# Reading a nanobody interface on a TetR-type protein

The target is an HTH tetR-type domain-containing protein, and the sequence shown may be just one domain of it. The site is a helical surface where nonpolar side chains lie among charged and polar ones. The binder is a nanobody (VHH).

Target sequence: MKPSQAQKSEDKRNLILESGFNLVLRKGFVGVGLQEILKNCNVPKGSFYHHFESKEAFGCVLLEHYISDYEQRLEKLWSNDHSAQDKILSYFDAWIYDEQIQCGWAETCLIVKLAAEVSDLSEDMRLIMDTGTKWLVTKIAHLIEQGVQEGSVYIQAQAPDVAQVIYQMWLGAALLSKLQKDKTPLKQAMQATKFMLNRKS

Starting nanobody: QVQLVESGGGLVQAGGSLRLSCAASGSTPNVFFEGWYRQAPGKQRELVATIFKYGAKNYADSVKGRFTISRDNAKNTVYLQMNSLKPEDTAVYYCRHLQLEGGSFKLYWGQGTQVTVSS

Co-folded model of the target and the binder:
Amino acid sequence: MKPSQAQKSEDKRNLILESGFNLVLRKGFVGVGLQEILKNCNVPKGSFYHHFESKEAFGCVLLEHYISDYEQRLEKLWSNDHSAQDKILSYFDAWIYDEQIQCGWAETCLIVKLAAEVSDLSEDMRLIMDTGTKWLVTKIAHLIEQGVQEGSVYIQAQAPDVAQVIYQMWLGAALLSKLQKDKTPLKQAMQATKFMLNRKS
Amino acid sequence: QVQLVESGGGLVQAGGSLRLSCAASGSTPNVFFEGWYRQAPGKQRELVATIFKYGAKNYADSVKGRFTISRDNAKNTVYLQMNSLKPEDTAVYYCRHLQLEGGSFKLYWGQGTQVTVSS
């Protein structure tokens, strides 16, 4: 059975996206050229514009692909009957280290890498990141609410506010971990997270 | 308000093809996520395919290379082309949209369409 024209086009598009993800993670969005992306994945130089209208359009699709993969990893991580606290802590354990990818999710976070760079450069890319992070915080807040209901989580503030502060702390910890080349900020964020989720009376 | 209506399900022989459609009524300018899920009897609902606003697509491993998700923005419709169908693909298929409305996320589900693949 021969692959269709649509399948061949999708395969090339995915190669370009994978190449771009790795380069953008290292160099940022502005610092990566289209020729570099295509060379890195051995795709002909003329092929980029068959798949993407512009570098910005590529950036938007790249961020969406990252969010989609992230979502799938979360669904797998949380598809069990563990307590809500265990699910929240397991998620942040993955920020520190995930055996399946042999690195931490903090280390590969495109939000940490790109948010400050592109927020003034591309409204569309900013909106994708803003919506994606808000959706993530919403899911964390639901898990906190579930934890309160089942007795595995204790908080002194509203669940959405606690989720937001925890997420902000982990973004800061990820940034500092990159600067220090050290996981200590992430481990400190983990201890603070455990404290914030166990605020009895 | 958004309402999702699936169509295109039915009975098909193994190796056959079906094309599911999910038509959305109402305004969807802030759709973040569109996708297809399926649920076989006695199993949990599982993700089949997703499509994002700017064209990112993803597929469950069990359907890669056989299923294709696409969107027609003029018709406000998302499609799932299902080729080389197997009995294991027998399930109720649900369309789902996630969108941001007035600062809040709204999750919309269709009522589902039955797909039955006979051996």

Every structure and binding effect here is inferred by computation, not observed in an experiment. Residues are numbered sequentially along each chain, not by an antibody scheme. All mutations are in the binder, and each mutant is compared with the template, the best design so far.

## 1. L100E

L100 in CDR3 only grazes target T131. What does L100E do?

Prediction: The mutant ranks lower, and no reliable binding pose emerges. So light a contact hardly explains the loss, though a new negative charge may be unwelcome on a surface with several acidic residues.

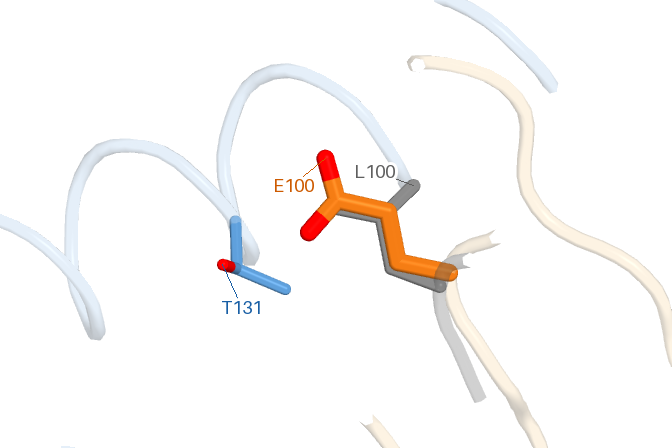
L100E beside target T131, with the old side chain in gray, the new one in orange and target residues in blue. Throughout, dashed lines are the polar contacts of just the one model drawn; the text goes by what most predictions agree on, which may be fewer bonds.

## 2. F52T, G55W, L98N

In CDR2, F52 rests against target E64, I67 and S68, while the G55 backbone hydrogen-bonds to target R13 and E64. L98 in CDR3 meets target W135. How do F52T, G55W and L98N fare together?

Prediction: The calculation strongly disfavors them and finds no dependable pose. Shrinking F52 and making L98 polar may cost nonpolar contact, and tryptophan may crowd the loop, but the effects cannot be separated.

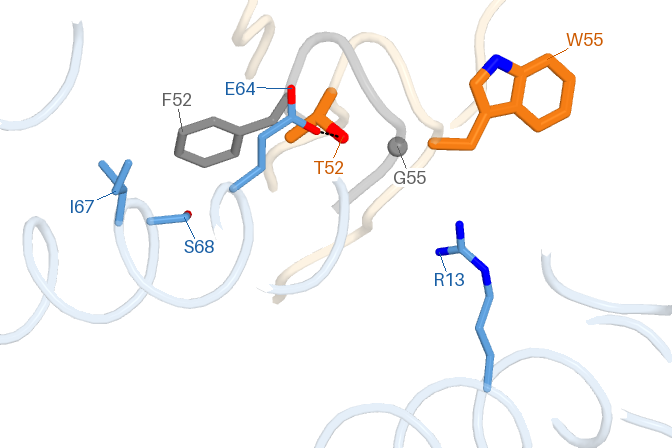
F52T and G55W with target R13, E64, I67 and S68.

## 3. F32R, G55K, F105S

F32 in CDR1 lies against target I67, T131 and G132, and F105 in CDR3 against target T131, K134 and W135. G55 bonds through its backbone. What follows from F32R, G55K and F105S?

Prediction: A large predicted loss, with the binder's placement uncertain. Replacing aromatic rings with charged or polar groups plausibly undermines the packing, although no single mutation can be blamed.

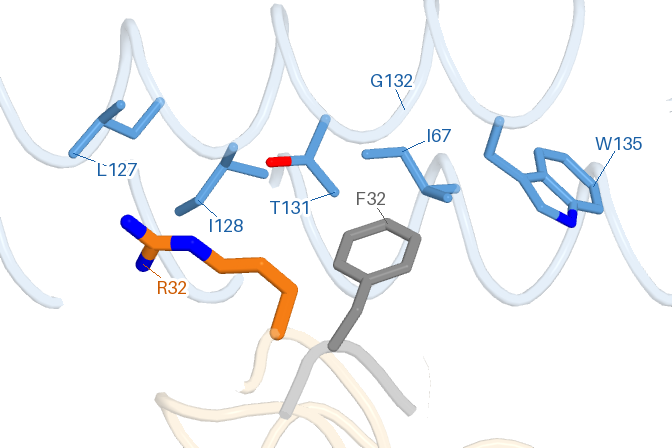
F32R among target I67, L127, I128, T131, G132 and W135.

## 4. K57V

K57 in CDR2 brushes target E10 and H65. What is the effect of K57V?

Prediction: It underperforms in silico and yields no trustworthy pose. Lysine may offer a loose attraction to the target's acidic residues, but its slight contacts leave the cause open.

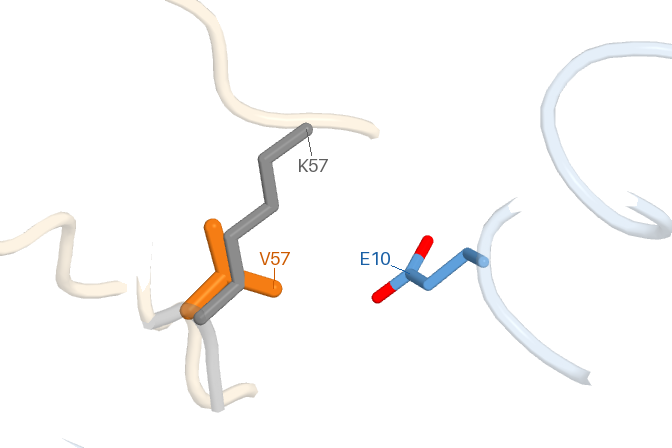
K57V near target E10.

## 5. Y54R, K57T, L98A

Y54 in CDR2 nestles against target C60, E64, D124 and I128. It also hydrogen-bonds to D124 and, through its backbone, to E64. K57 is peripheral, and L98 touches target W135. How does the combination Y54R, K57T and L98A rank?

Prediction: Far lower, without a settled pose. Arginine might seem suited to the nearby acids, but it probably replaces the ring's packing poorly. The other mutations may also contribute.

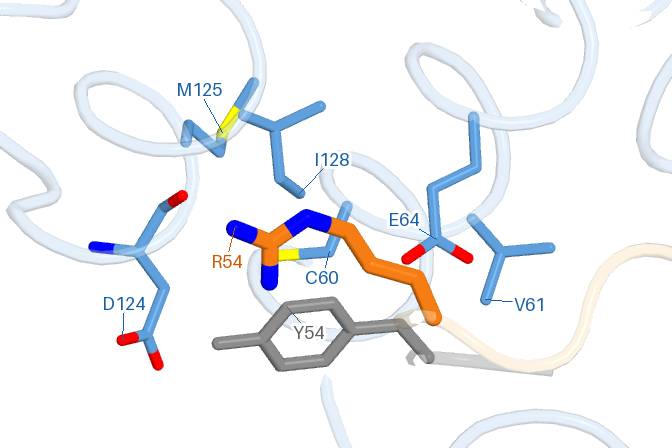
Y54R laid onto the template's pose, with target C60, V61, E64, D124, M125 and I128.

## 6. F105V

The F105 ring contacts target T131, K134 and W135. What happens with the smaller side chain of F105V?

Prediction: The calculation favors this mutant, which becomes the template. V105 gives up target T131 but keeps K134 and W135. Binder F32 now also reaches target I128, and the binder's G103 backbone hydrogen-bonds to target K134. A compact nonpolar residue may let the loops settle closer.

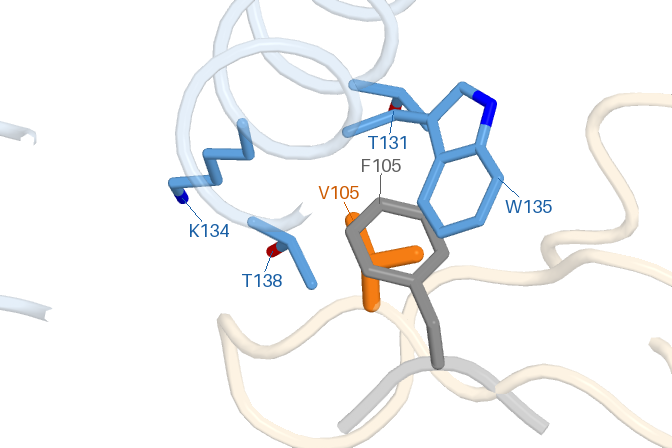
F105V with target T131, K134, W135 and T138.

## 7. N30R

N30 in CDR1 makes no lasting contact with the target. What does the longer, charged side chain of N30R bring?

Prediction: It is expected to hurt. R30 leans on target L127, and binder Y37 gains a hydrogen bond to target E71. These added contacts do not explain the loss, a reminder that more contacts need not mean a higher rank.

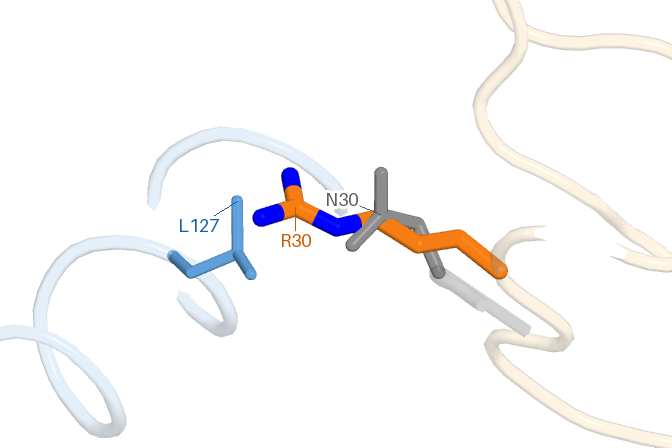
N30R beside target L127.

## 8. K53S

K53 in CDR2 hydrogen-bonds to target E64 through its backbone. How does K53S compare?

Prediction: It ranks much lower, and the complex has no reliable arrangement. Serine can make the same backbone bond, so the lysine side chain presumably matters in another way, perhaps through its charge or by supporting the loop's shape.

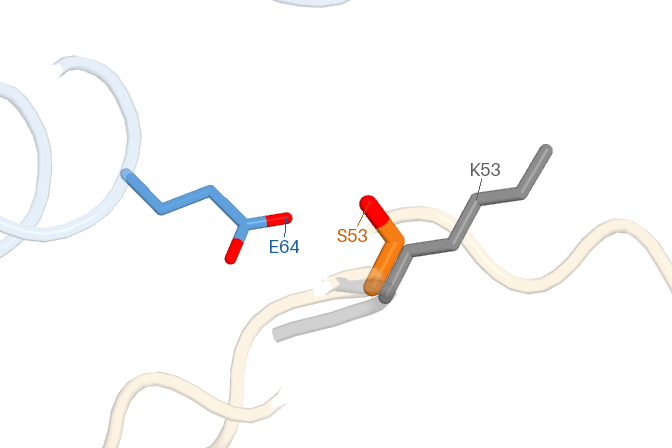
K53S laid onto the template's pose, beside target E64.

## 9. F32N

F32 now sits against target I67, I128, T131 and G132. What is the result of F32N?

Prediction: This mutation alone brings a large predicted loss, and no convincing pose remains. A small polar amide probably cannot cover the target's isoleucines or fill the space beside its glycine as a phenyl ring does.

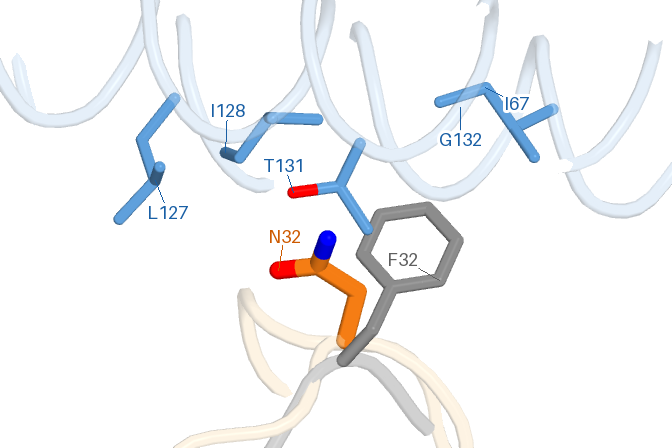
F32N laid onto the template's pose, with target I67, L127, I128, T131 and G132.

## 10. N30S

N30 has no steady partner on the target. What about the smaller side chain of N30S?

Prediction: The calculation disfavors it. S30 also lacks a steady partner. Binder Y37 gains a hydrogen bond to target E71, while the bond from binder G103 to target K134 disappears. A subtle shift in seating may accompany both mutations at position 30, but the cause of the loss is unclear.

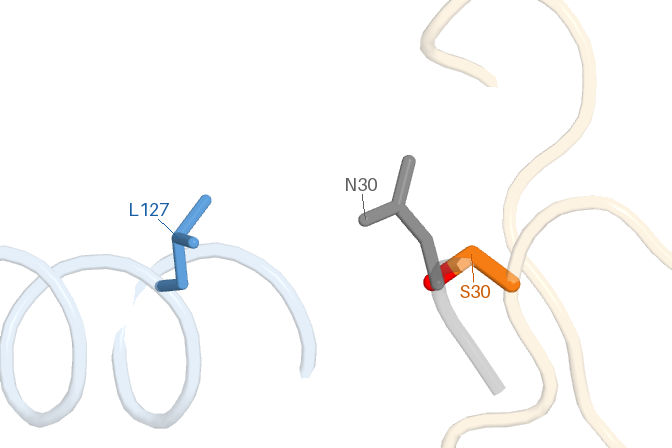
N30S near target L127.

## 11. Y54W

Y54 fits against target C60, E64, D124 and I128, with hydrogen bonds to E64 and D124. How does the larger ring system of Y54W fare?

Prediction: It underperforms badly in silico, with no credible pose. Being aromatic is apparently not enough, and the indole may be too bulky for this spot.

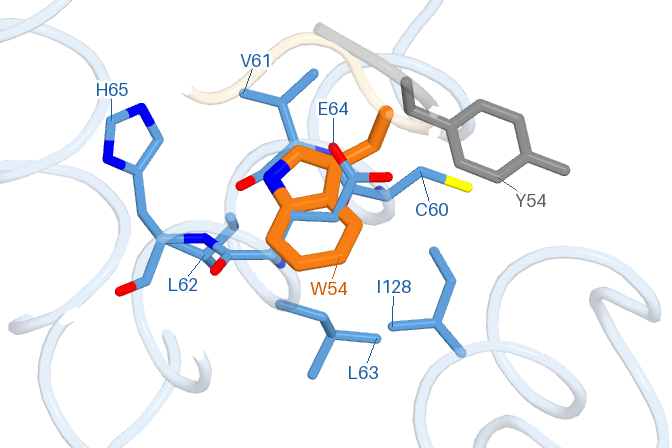
Y54W laid onto the template's pose, with target C60, V61, L62, L63, E64, H65 and I128.

## 12. A56V

A56 in CDR2 touches target E64 and H65, and its backbone hydrogen-bonds to E64. What does A56V change?

Prediction: A predicted gain, so A56V joins F105V in the template. V56 keeps its packing against target E64 and H65 and adds V61. Its backbone bond is lost, as is the bond from binder Y54 to target D124. The extra nonpolar contact seems to outweigh both.

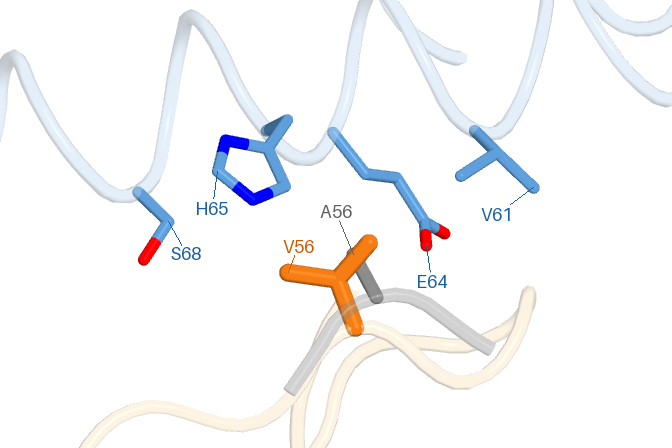
A56V with target V61, E64, H65 and S68.

## 13. N30R, K53S, L100E

N30 has no regular contact, K53 bonds through its backbone to target E64, and L100 skims target L127, D130, T131 and K134. What do N30R, K53S and L100E do together?

Prediction: The mutant ranks far lower and adopts a different pose. R30 forms a salt bridge with target E10 and a hydrogen bond with H65, but lies near the like-charged R13. E100 pairs with target R13, and S53 bonds to target E64 through both backbone and side chain. These pairings apparently fail to compensate for leaving the earlier arrangement.

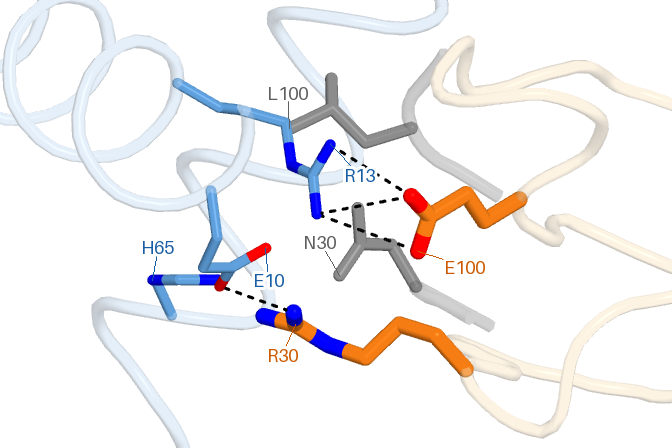
L100E and N30R with target E10, R13 and H65, the template binder laid onto the mutant's pose.

## 14. F32Y, F52D, G103K

F32 covers target I67, I128, T131 and G132, and F52 meets target E64, I67 and S68. The G103 backbone bonds to target K134. Where do F32Y, F52D and G103K leave the design?

Prediction: They are expected to hurt greatly, and no firm pose is found. Aspartate near target E64 and lysine near target K134 could each cause repulsion. The effect of the added hydroxyl at position 32 cannot be isolated.

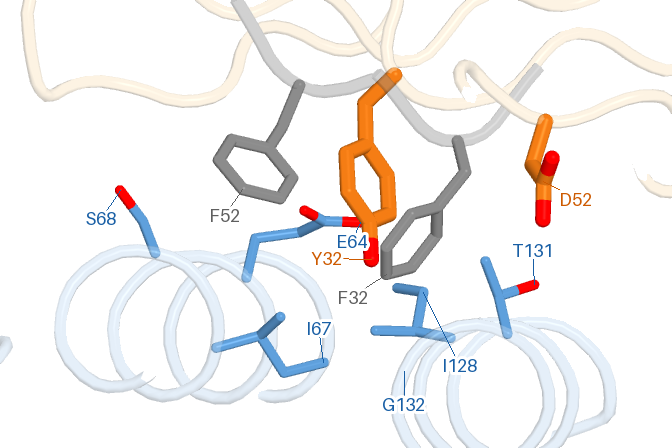
F32Y and F52D with target E64, I67, S68, I128, T131 and G132.

## 15. K53S

K53 still makes its backbone bond to target E64. How does K53S behave now that the template carries V56?

Prediction: The calculation again strongly disfavors it, leaving the pose unresolved. The same result on both templates suggests that lysine contributes something its direct contacts do not reveal.

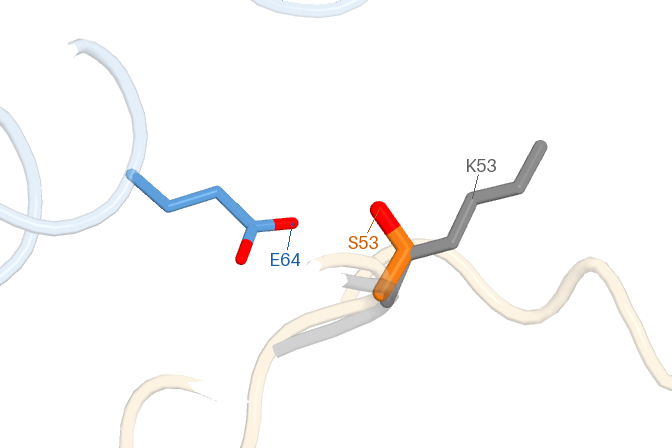
K53S laid onto the V56 template's pose, next to target E64.

## 16. N30R, F33N, Y54F

N30 has no stable contact, and F33 in CDR1 rests on target W135. Y54 lies against target C60, E64, D124 and I128, with a backbone bond to E64. What comes of N30R, F33N and Y54F?

Prediction: The mutant outperforms the template in silico and replaces it, carrying all these mutations forward. R30 just reaches target L127, and N33 leaves W135 to graze target E71. F54 keeps the tyrosine's contacts, so the hydroxyl, whose bond was already gone, looks dispensable. No single mutation earns the credit, and N30R alone ranked lower on an earlier template.

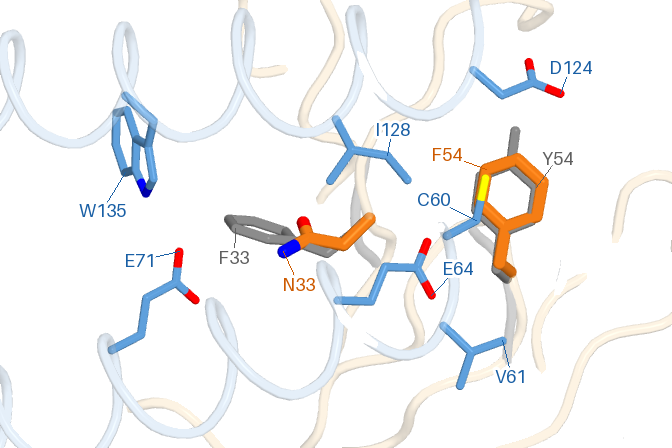
Y54F and F33N with target C60, V61, E64, E71, D124, I128 and W135.

## 17. K53M, G55H, L107V

K53 makes its backbone bond to target E64, which G55 now only brushes. L107 in CDR3 lies against target W135. How do K53M, G55H and L107V perform?

Prediction: They cause a large predicted loss. Each new residue keeps its predecessor's contact, and binder R30 even gains a salt bridge to target D124, so contacts do not explain the result. Removing K53 is again a suspect, as is adding bulk at G55.

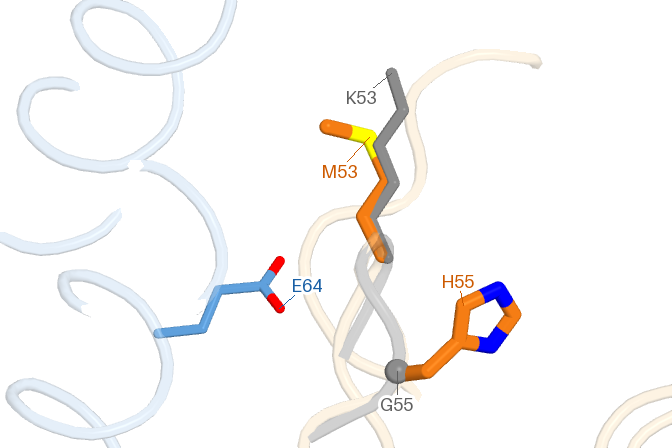
K53M and G55H beside target E64.

## The resulting design

Mutant 16 is the best overall, carrying N30R, F33N, Y54F, A56V and F105V. It ranks far higher than the starting nanobody, and its interface is predicted with confidence.

Final sequence: QVQLVESGGGLVQAGGSLRLSCAASGSTPRVFNEGWYRQAPGKQRELVATIFKFGVKNYADSVKGRFTISRDNAKNTVYLQMNSLKPEDTAVYYCRHLQLEGGSVKLYWGQGTQVTVSS

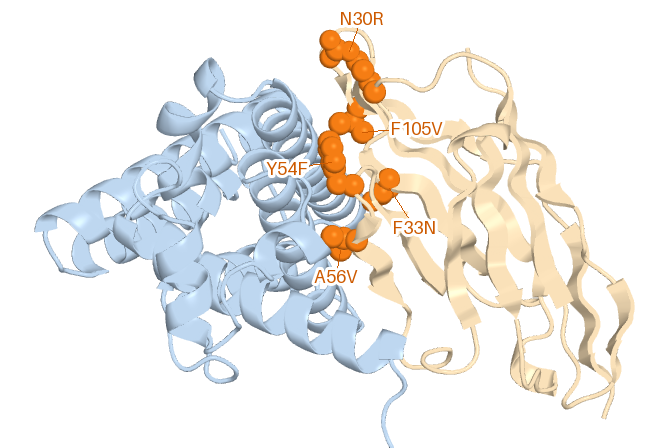
The whole final complex, with the target in pale blue, the binder in pale orange and side chains that differ from the start as orange spheres.

## What this target wants

The predictions favor a largely nonpolar binding face. Binder F32 covers target I67, I128, T131 and G132, while F52 meets target E64, I67 and S68. Position 54 suits a phenyl-sized ring against target C60, E64, D124 and I128. Valine is favored over alanine at 56, where it reaches target V61, and over phenylalanine at 105, where it joins binder L98 and L107 around target W135.

Hydrogen bonds complete the modelled interface: the backbones of binder K53 and F54 bond to target E64, binder N58 to target Q72, and the binder G103 backbone to target K134.

The calculations argue against a small polar residue at 32, tryptophan at 54, serine at 53, valine at 57 and glutamate at 100. Keeping F52, G55 and L98 also looks prudent, though they were changed only in combinations. New salt bridges and hydrogen bonds are not in themselves a sign of a predicted gain.